Biochemist: The target is elongation factor P, a bacterial translation factor, from Magnetococcus marinus: MLSHTEMKQGKRVLIDDQPWIIVKADFVKPGKGQAFTKIKVKNLMDGRVIERTFKSSDSVAKADVVDVEMQYLYNDGELYHFMNPATFEQVALSEKQVEECKKWLKENEVYEVTLWENRAINVVPPSFMILEITECEPGVRGDTVTGATKPAVVESGASIKVPLFVEIGARVKVDTRTGEYMERAKG

The starting design is a 63-residue minibinder: GMEEDMEEFRRLFRQLSIENRREFFAYFAEQAARRKLVAYNRAEFFYILLVLVQEYRREKLGL

Co-folded model of the target and the binder:
């Protein structure tokens, strides 16, 4: 159970039998009257955002939510399959659940999977990935204007912008949070 | 090493049909439980994947 003073941003709570993450918490102690905490929570299943108010005497259950590193195995045409490389446990996520991560999915890479009651509900790519360029215009050697870029597609399917000298087959380090090219990788 | 095992696993796995990929991972889970397999790091994990996909192909697919 979380007390009202423990209801802080980033805590995961159980409300109406569903898992939520606290995105904002405001503790209010009026000059007169009972203290209360107003929280803004995001549903971990569907992303909806609501507000709840709790008195200083109230508590809220913790959601049984853990983040686990899992290896992406394959897509079977319907579900995306992952395995814990330490325990060999397997989970699957739907197209909807991987939607934001899908463009960064590369077989045998490790992702952060969110489990609620041993069932996968979300997946997040590593912050940085090394990925091969599969589509882009031919490279331009030498004279690169600072900041000049061209569109490219990496092997996982994401579209990014790369410097003009980058060619098909190049391996690049990408910030998956922004889609930003960071540097060419060796090899 | 790990990189070679991973690349060879990827190569053999990609040759499997979608149904055989599904069947392979069921086979993997069964064999891991039955043989009490453990992986203490990613290199061991990919080695086990490679060994088991080679066994699956030979024993279930005749390859």
């Amino acid at each position: 159970m979380l007390s009202h003073t423990e209801m802080k941003q980033g805590k995961r709570v159980l409300i109406d039998d569903q898992p939520w993450i606290i995105v904002k918490a405001d503790f209010v102690k009026p000059g007169k009257g009972q203290a209360f905490t107003k929280i803004k929570v995001k549903n971990l299943m569907d992303g909806r955002v609501i507000e709840r108010t709790f008195k200083s005497s109230d508590s809220v259950a913790k959601a049984d939510v853990v983040d686990v590193e899992m290896q992406y195995l394959y897509n079977d045409g319907e579900l995306y399959h992952f395995m814990n490389p330490a325990t060999f446990e397997q989970v699957a996520l739907s197209e909807k659940q991987v939607e934001e991560c899908k463009k960064w999915l590369k077989e045998n890479e490790v992702y952060e999977v969110t489990l609620w009651e041993n069932r996968a509900i979300n997946v997040v790519p590593p912050s940085f990935m090394i990925l091969e360029i599969t589509e882009c215009e031919p490279g331009v050697r030498g004279d690169t204007v600072t900041g000049a870029t061209k569109p490219a597609v990496v092997e996982s399917g994401a579209s990014i912008k790369v410097p003009l000298f980058v060619e098909i087959g190049a391996r690049v380090k990408v910030d998956t949070r922004t889609g930003e090219y960071m540097e060419r990788a060796k090899g | 090493g790990m990189e070679e095992d991973m690349e060879e696993f990827r190569r053999l796995f990609r040759q499997l049909s979608i149904e055989n990929r599904r069947e392979f991972f069921a086979y993997f889970a069964e064999q891991a439980a039955r043989r009490k397999l453990v992986a203490y790091n990613r290199a061991e994990f990919f080695y086990i994947l490679l060994v088991l996909v080679q066994e699956y192909r030979r024993e279930k697919l005749g390859l």

Where does it sit?

Structural biologist: Against target strand residues Q71, L73, Y74, M83, F88, Q90, N108 and V110, and loop residues D76, P85, A86 and E107. All structures and outcomes here are computed predictions, untested by experiment. Each round mutates the best binder so far, the parent sequence, and is compared with it.

Biochemist: Consider F9A with F45W. Does the pair raise, lower or preserve binding?

Structural biologist: It sharply lowers predicted binding. F9 in helix 1 rests on target N108, while F45 in helix 3 nestles among target Q71, M83, P85 and F88. The variant cannot be placed reliably. Tryptophan may be too bulky, but alanine also removes a ring, so the cause stays open.

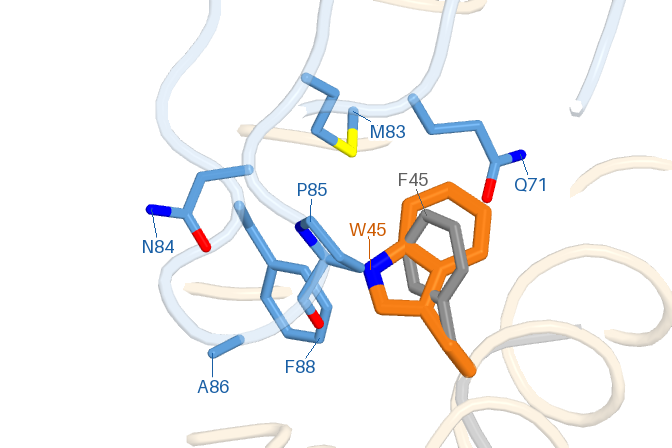
F45W laid onto the parent's pose near target Q71, M83, P85 and F88, with the old side chain gray, the new one orange and target residues blue. In every panel, a dashed line is a polar contact in that particular model; the text counts only contacts that most of the models share.

Biochemist: Predict the consequence of F25I for target engagement.

Structural biologist: Much weaker engagement is expected. F25 in helix 2 lies against target L73, Y74 and M83, and its backbone hydrogen-bonds to Q90. Isoleucine yields no dependable pose, suggesting that hydrophobicity alone cannot replace the flat ring.

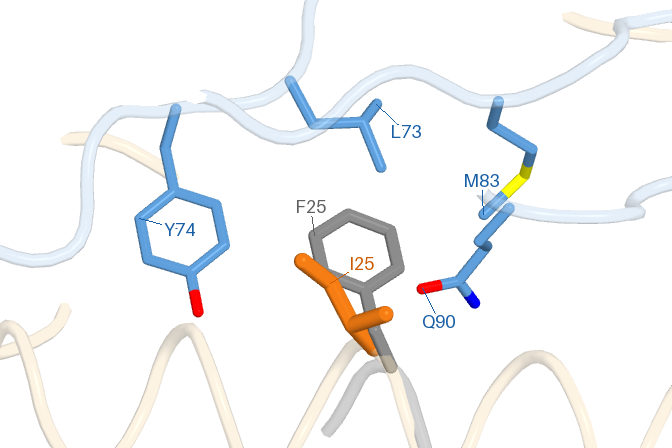
F25I beside target L73, Y74, M83 and Q90.

Biochemist: Say whether L49S raises binding.

Structural biologist: It doesn't; predicted binding falls. L49 in helix 3 only grazes target Q71, yet serine leaves the docking uncertain. So slight a contact hardly explains the loss.

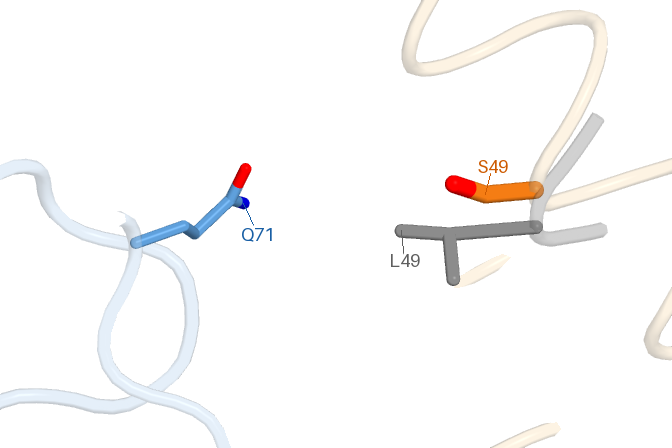
L49S near target Q71.

Biochemist: Before I put R22M with F46I on the order sheet, do they hurt binding?

Structural biologist: Yes, modelled binding suffers badly. R22 in helix 2 forms a salt bridge with target D76, and F46 in helix 3 leans on target Q71 and N108. A charge and a ring disappear together, and no convincing complex emerges, so either could be responsible.

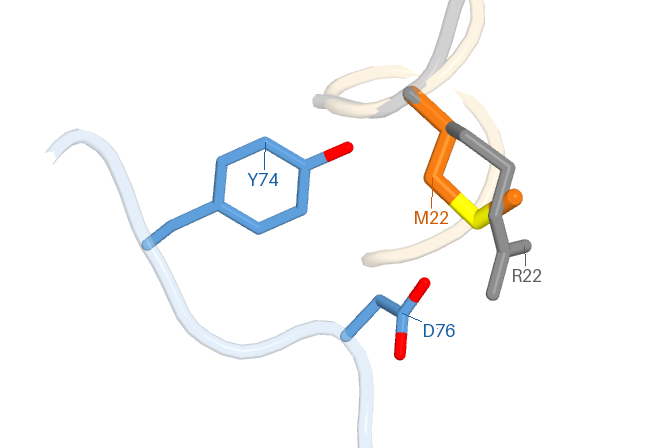
R22M near target Y74 and D76.

Biochemist: Consider F25S. Does binding rise, fall or hold?

Structural biologist: It is predicted to fall steeply, with no reliable placement. Serine is probably too small and polar to cover target L73, Y74 and M83 as phenylalanine does.

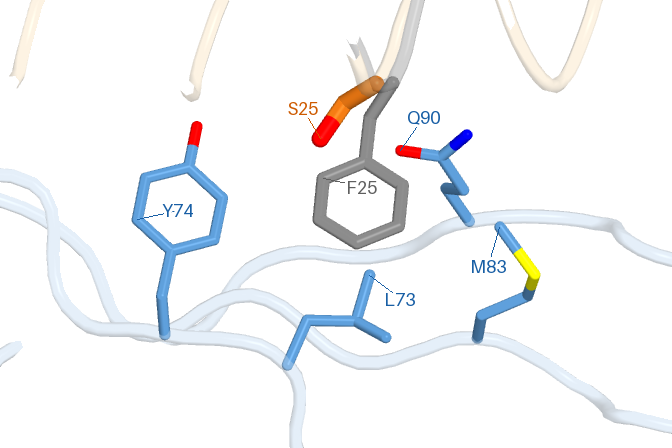
F25S overlaid on the parent's pose, with target L73, Y74, M83 and Q90.

Biochemist: What do you predict for engagement with I18T?

Structural biologist: Weaker engagement is expected. I18 in helix 2 sits against target D76, whereas the variant's position is unclear. The smaller, more polar threonine may offer less packing surface.

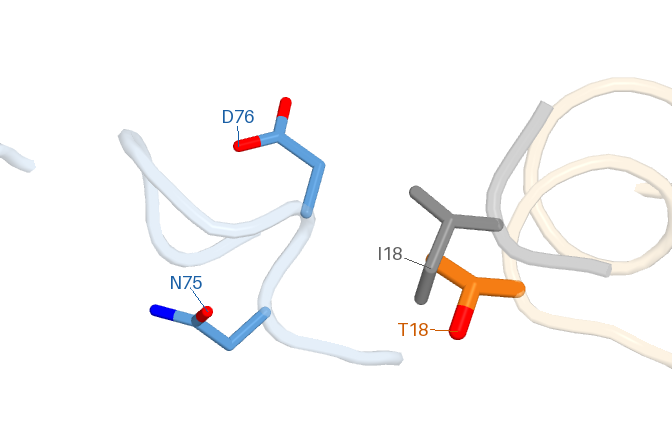
I18T beside target N75 and D76.

Biochemist: Say whether R14F with F46V raises binding.

Structural biologist: It doesn't; computed binding drops greatly. R14 in helix 1 makes a salt bridge to target E107, which phenylalanine cannot do, and valine has less reach than F46 toward target Q71 and N108. There is no trustworthy pose, and the two effects cannot be separated.

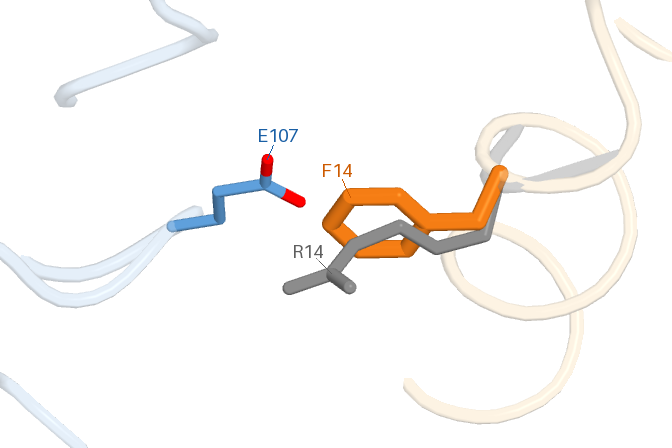
R14F superimposed on the parent's pose near target E107.

Biochemist: Before I order R14K, does it hurt binding?

Structural biologist: No, it is predicted to be essentially neutral. Lysine keeps the positive charge but only brushes target E107, so the full salt bridge appears dispensable. The parent sequence retains R14.

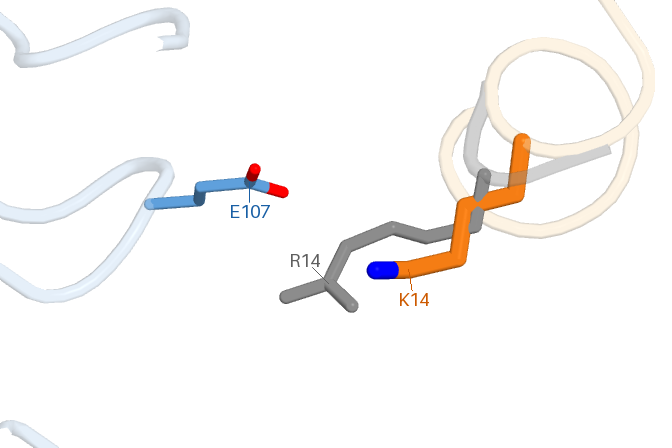
R14K beside target E107.

Biochemist: Consider I18F with F25K. Is binding raised, lowered or preserved?

Structural biologist: Greatly lowered in the prediction, with the docking unresolved. Lysine brings a charge to the largely nonpolar target patch of L73, Y74 and M83, a plausible cause, though replacing I18 with a ring beside target D76 may contribute.

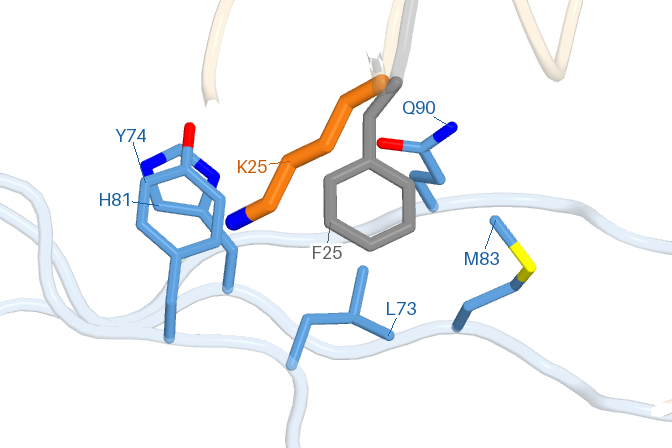
F25K laid onto the parent's pose among target L73, Y74, H81, M83 and Q90.

Biochemist: Predict the consequence of R10Q with R21K.

Structural biologist: Much stronger engagement is expected, and both mutations enter the parent sequence. In helix 1, R10 skims target K106 and N108, while Q10 skims E107 and N108. In helix 2, K21 rests on target Y74 just as R21 does. These contacts don't explain the gain, and neither mutation can take sole credit.

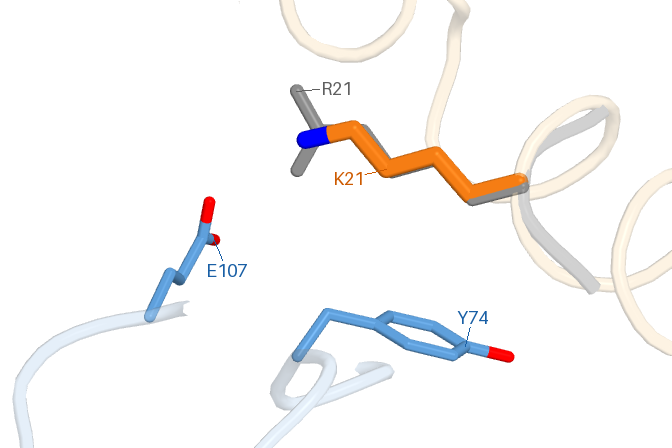
R21K near target Y74 and E107.

Biochemist: Say whether Q10I with F25N raises binding.

Structural biologist: It doesn't; predicted binding is far weaker, with no credible pose. Asparagine probably covers target L73, Y74 and M83 poorly, consistent with the other F25 replacements. Losing Q10 near target E107 and N108 could matter too.

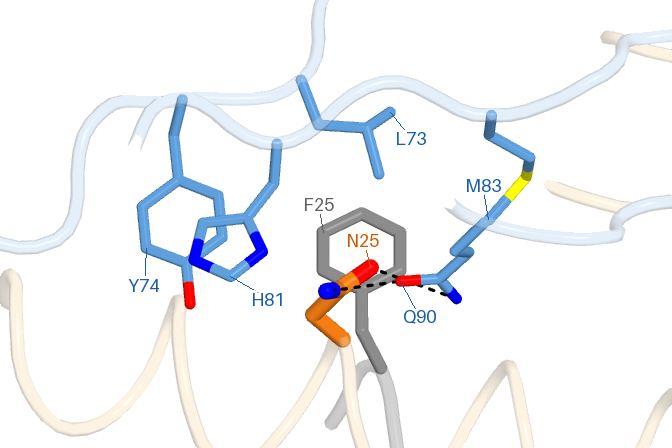
F25N among target L73, Y74, H81, M83 and Q90.

Biochemist: Before R42H goes on the order sheet, does it hurt?

Structural biologist: Yes, modelled binding suffers. R42 in helix 3 hydrogen-bonds to the backbone of target N108, whereas histidine settles against target P85. The shorter side chain presumably lacks arginine's reach.

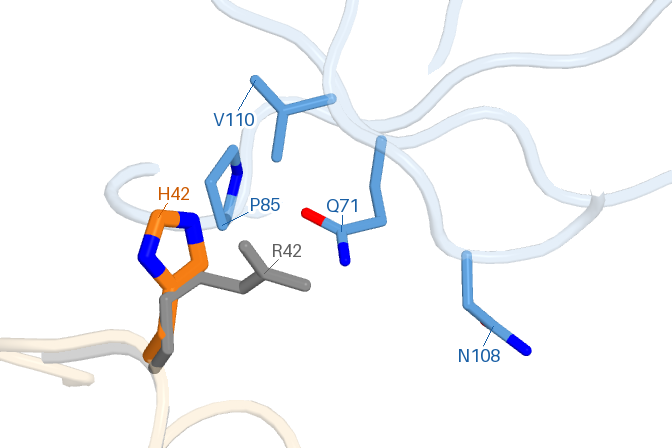
R42H with target Q71, P85, N108 and V110.

Biochemist: Consider A39V. Does it raise, lower or preserve binding?

Structural biologist: It lowers predicted binding severely. Either residue in this binder loop touches target F88, but contacts shift elsewhere. Binder F9 gains packing with target N108, and K21 a salt bridge to E107. Meanwhile, binder F13 leaves target Y74, F46 leaves Q71, and R42 loses its hydrogen bond to N108. The extra bulk may nudge the binder out of position.

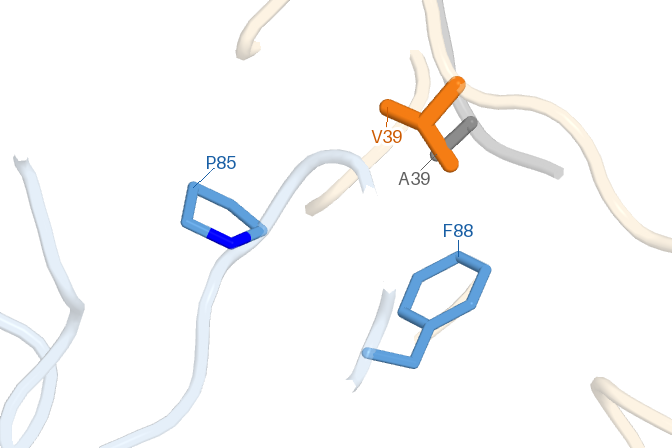
A39V beside target P85 and F88.

Biochemist: Predict what F13R with R22P does to engagement.

Structural biologist: It is expected to weaken it. In helix 1, F13 lies on target Y74; R13 instead contacts target L73, hydrogen-bonds to its backbone and to N108, and pairs with E107. P22 presses on target Y74, which R22 only grazes in this parent. Binder K21 gains a salt bridge to target E107, and A39 a backbone hydrogen bond with A86. However, binder I18, F25 and R42 lose their contacts with target D76, M83 and N108, respectively. The new polar contacts apparently fail to compensate, and proline may strain helix 2.

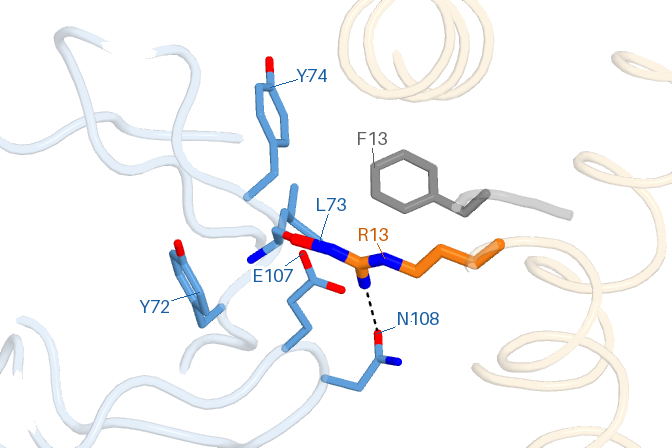
F13R near target L73, Y74, E107 and N108.

Biochemist: Say whether L37E raises binding.

Structural biologist: It doesn't; computed binding declines. Both side chains in this binder loop scarcely reach target F88, so the contacts offer no clear reason. A charge may be unwelcome near that ring.

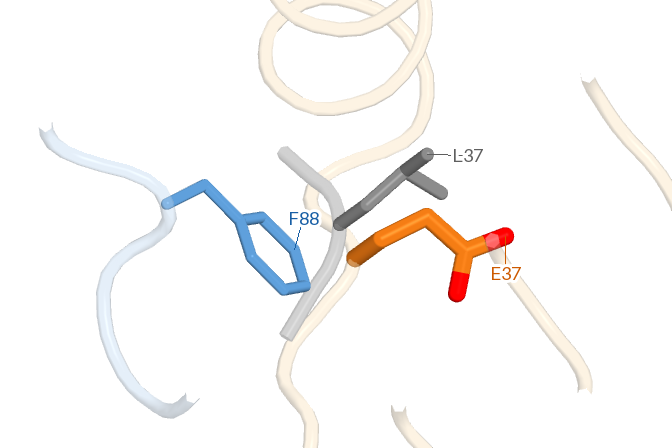
L37E near target F88.

Biochemist: Before I order F46Q, tell me: does it hurt binding?

Structural biologist: No, it is predicted to help, and it joins the parent sequence. The ring's packing against target Q71 and N108 gives way to a hydrogen bond with Q71, while binder M6 and Q10 settle onto target N108. An amide seems better matched to this polar patch.

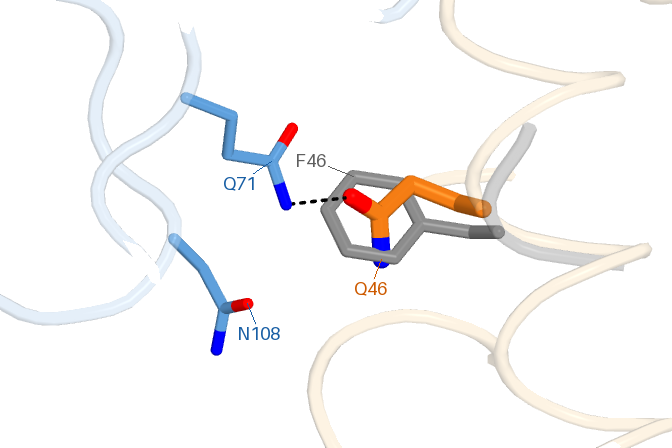
F46Q beside target Q71 and N108.

Biochemist: Which design ranks highest overall?

Structural biologist: The one carrying R10Q, R21K and F46Q, which has a confidently modelled interface and is predicted to be far better than the start: GMEEDMEEFQRLFRQLSIENKREFFAYFAEQAARRKLVAYNRAEFQYILLVLVQEYRREKLGL

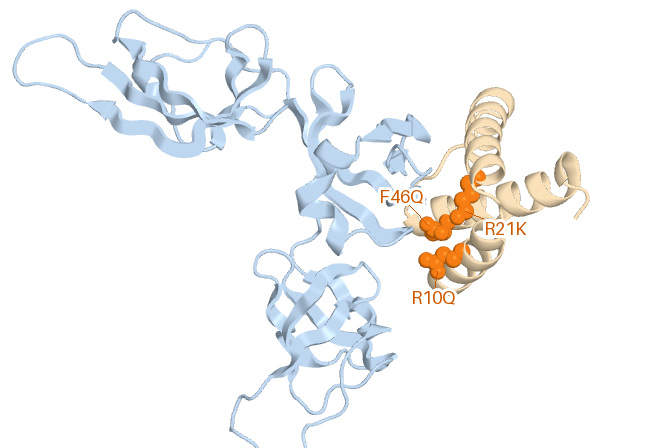
The final complex, with the target pale blue, the binder pale orange and the side chains from R10Q, R21K and F46Q as orange spheres.

Biochemist: So what does this target want from a binder?

Structural biologist: The predictions favor an aromatic core, most clearly F25 against target L73, Y74 and M83. Binder F13 covers target Y74, and F28 and F45 cover M83 and F88, though none of these three is varied alone. Near target F88, they favor a small A39 and a nonpolar L37. Binder I18 and L49 also fare better than smaller polar replacements.

Around the core, they favor polar side chains: Q46 hydrogen-bonding to target Q71, Q10 together with K21, arginine or lysine at 14 near target E107, and a long R42, which lies on target V110 in the final model. They argue against replacing the F25 ring, enlarging A39, making position 37 acidic, or trading core packing for extra polar contacts.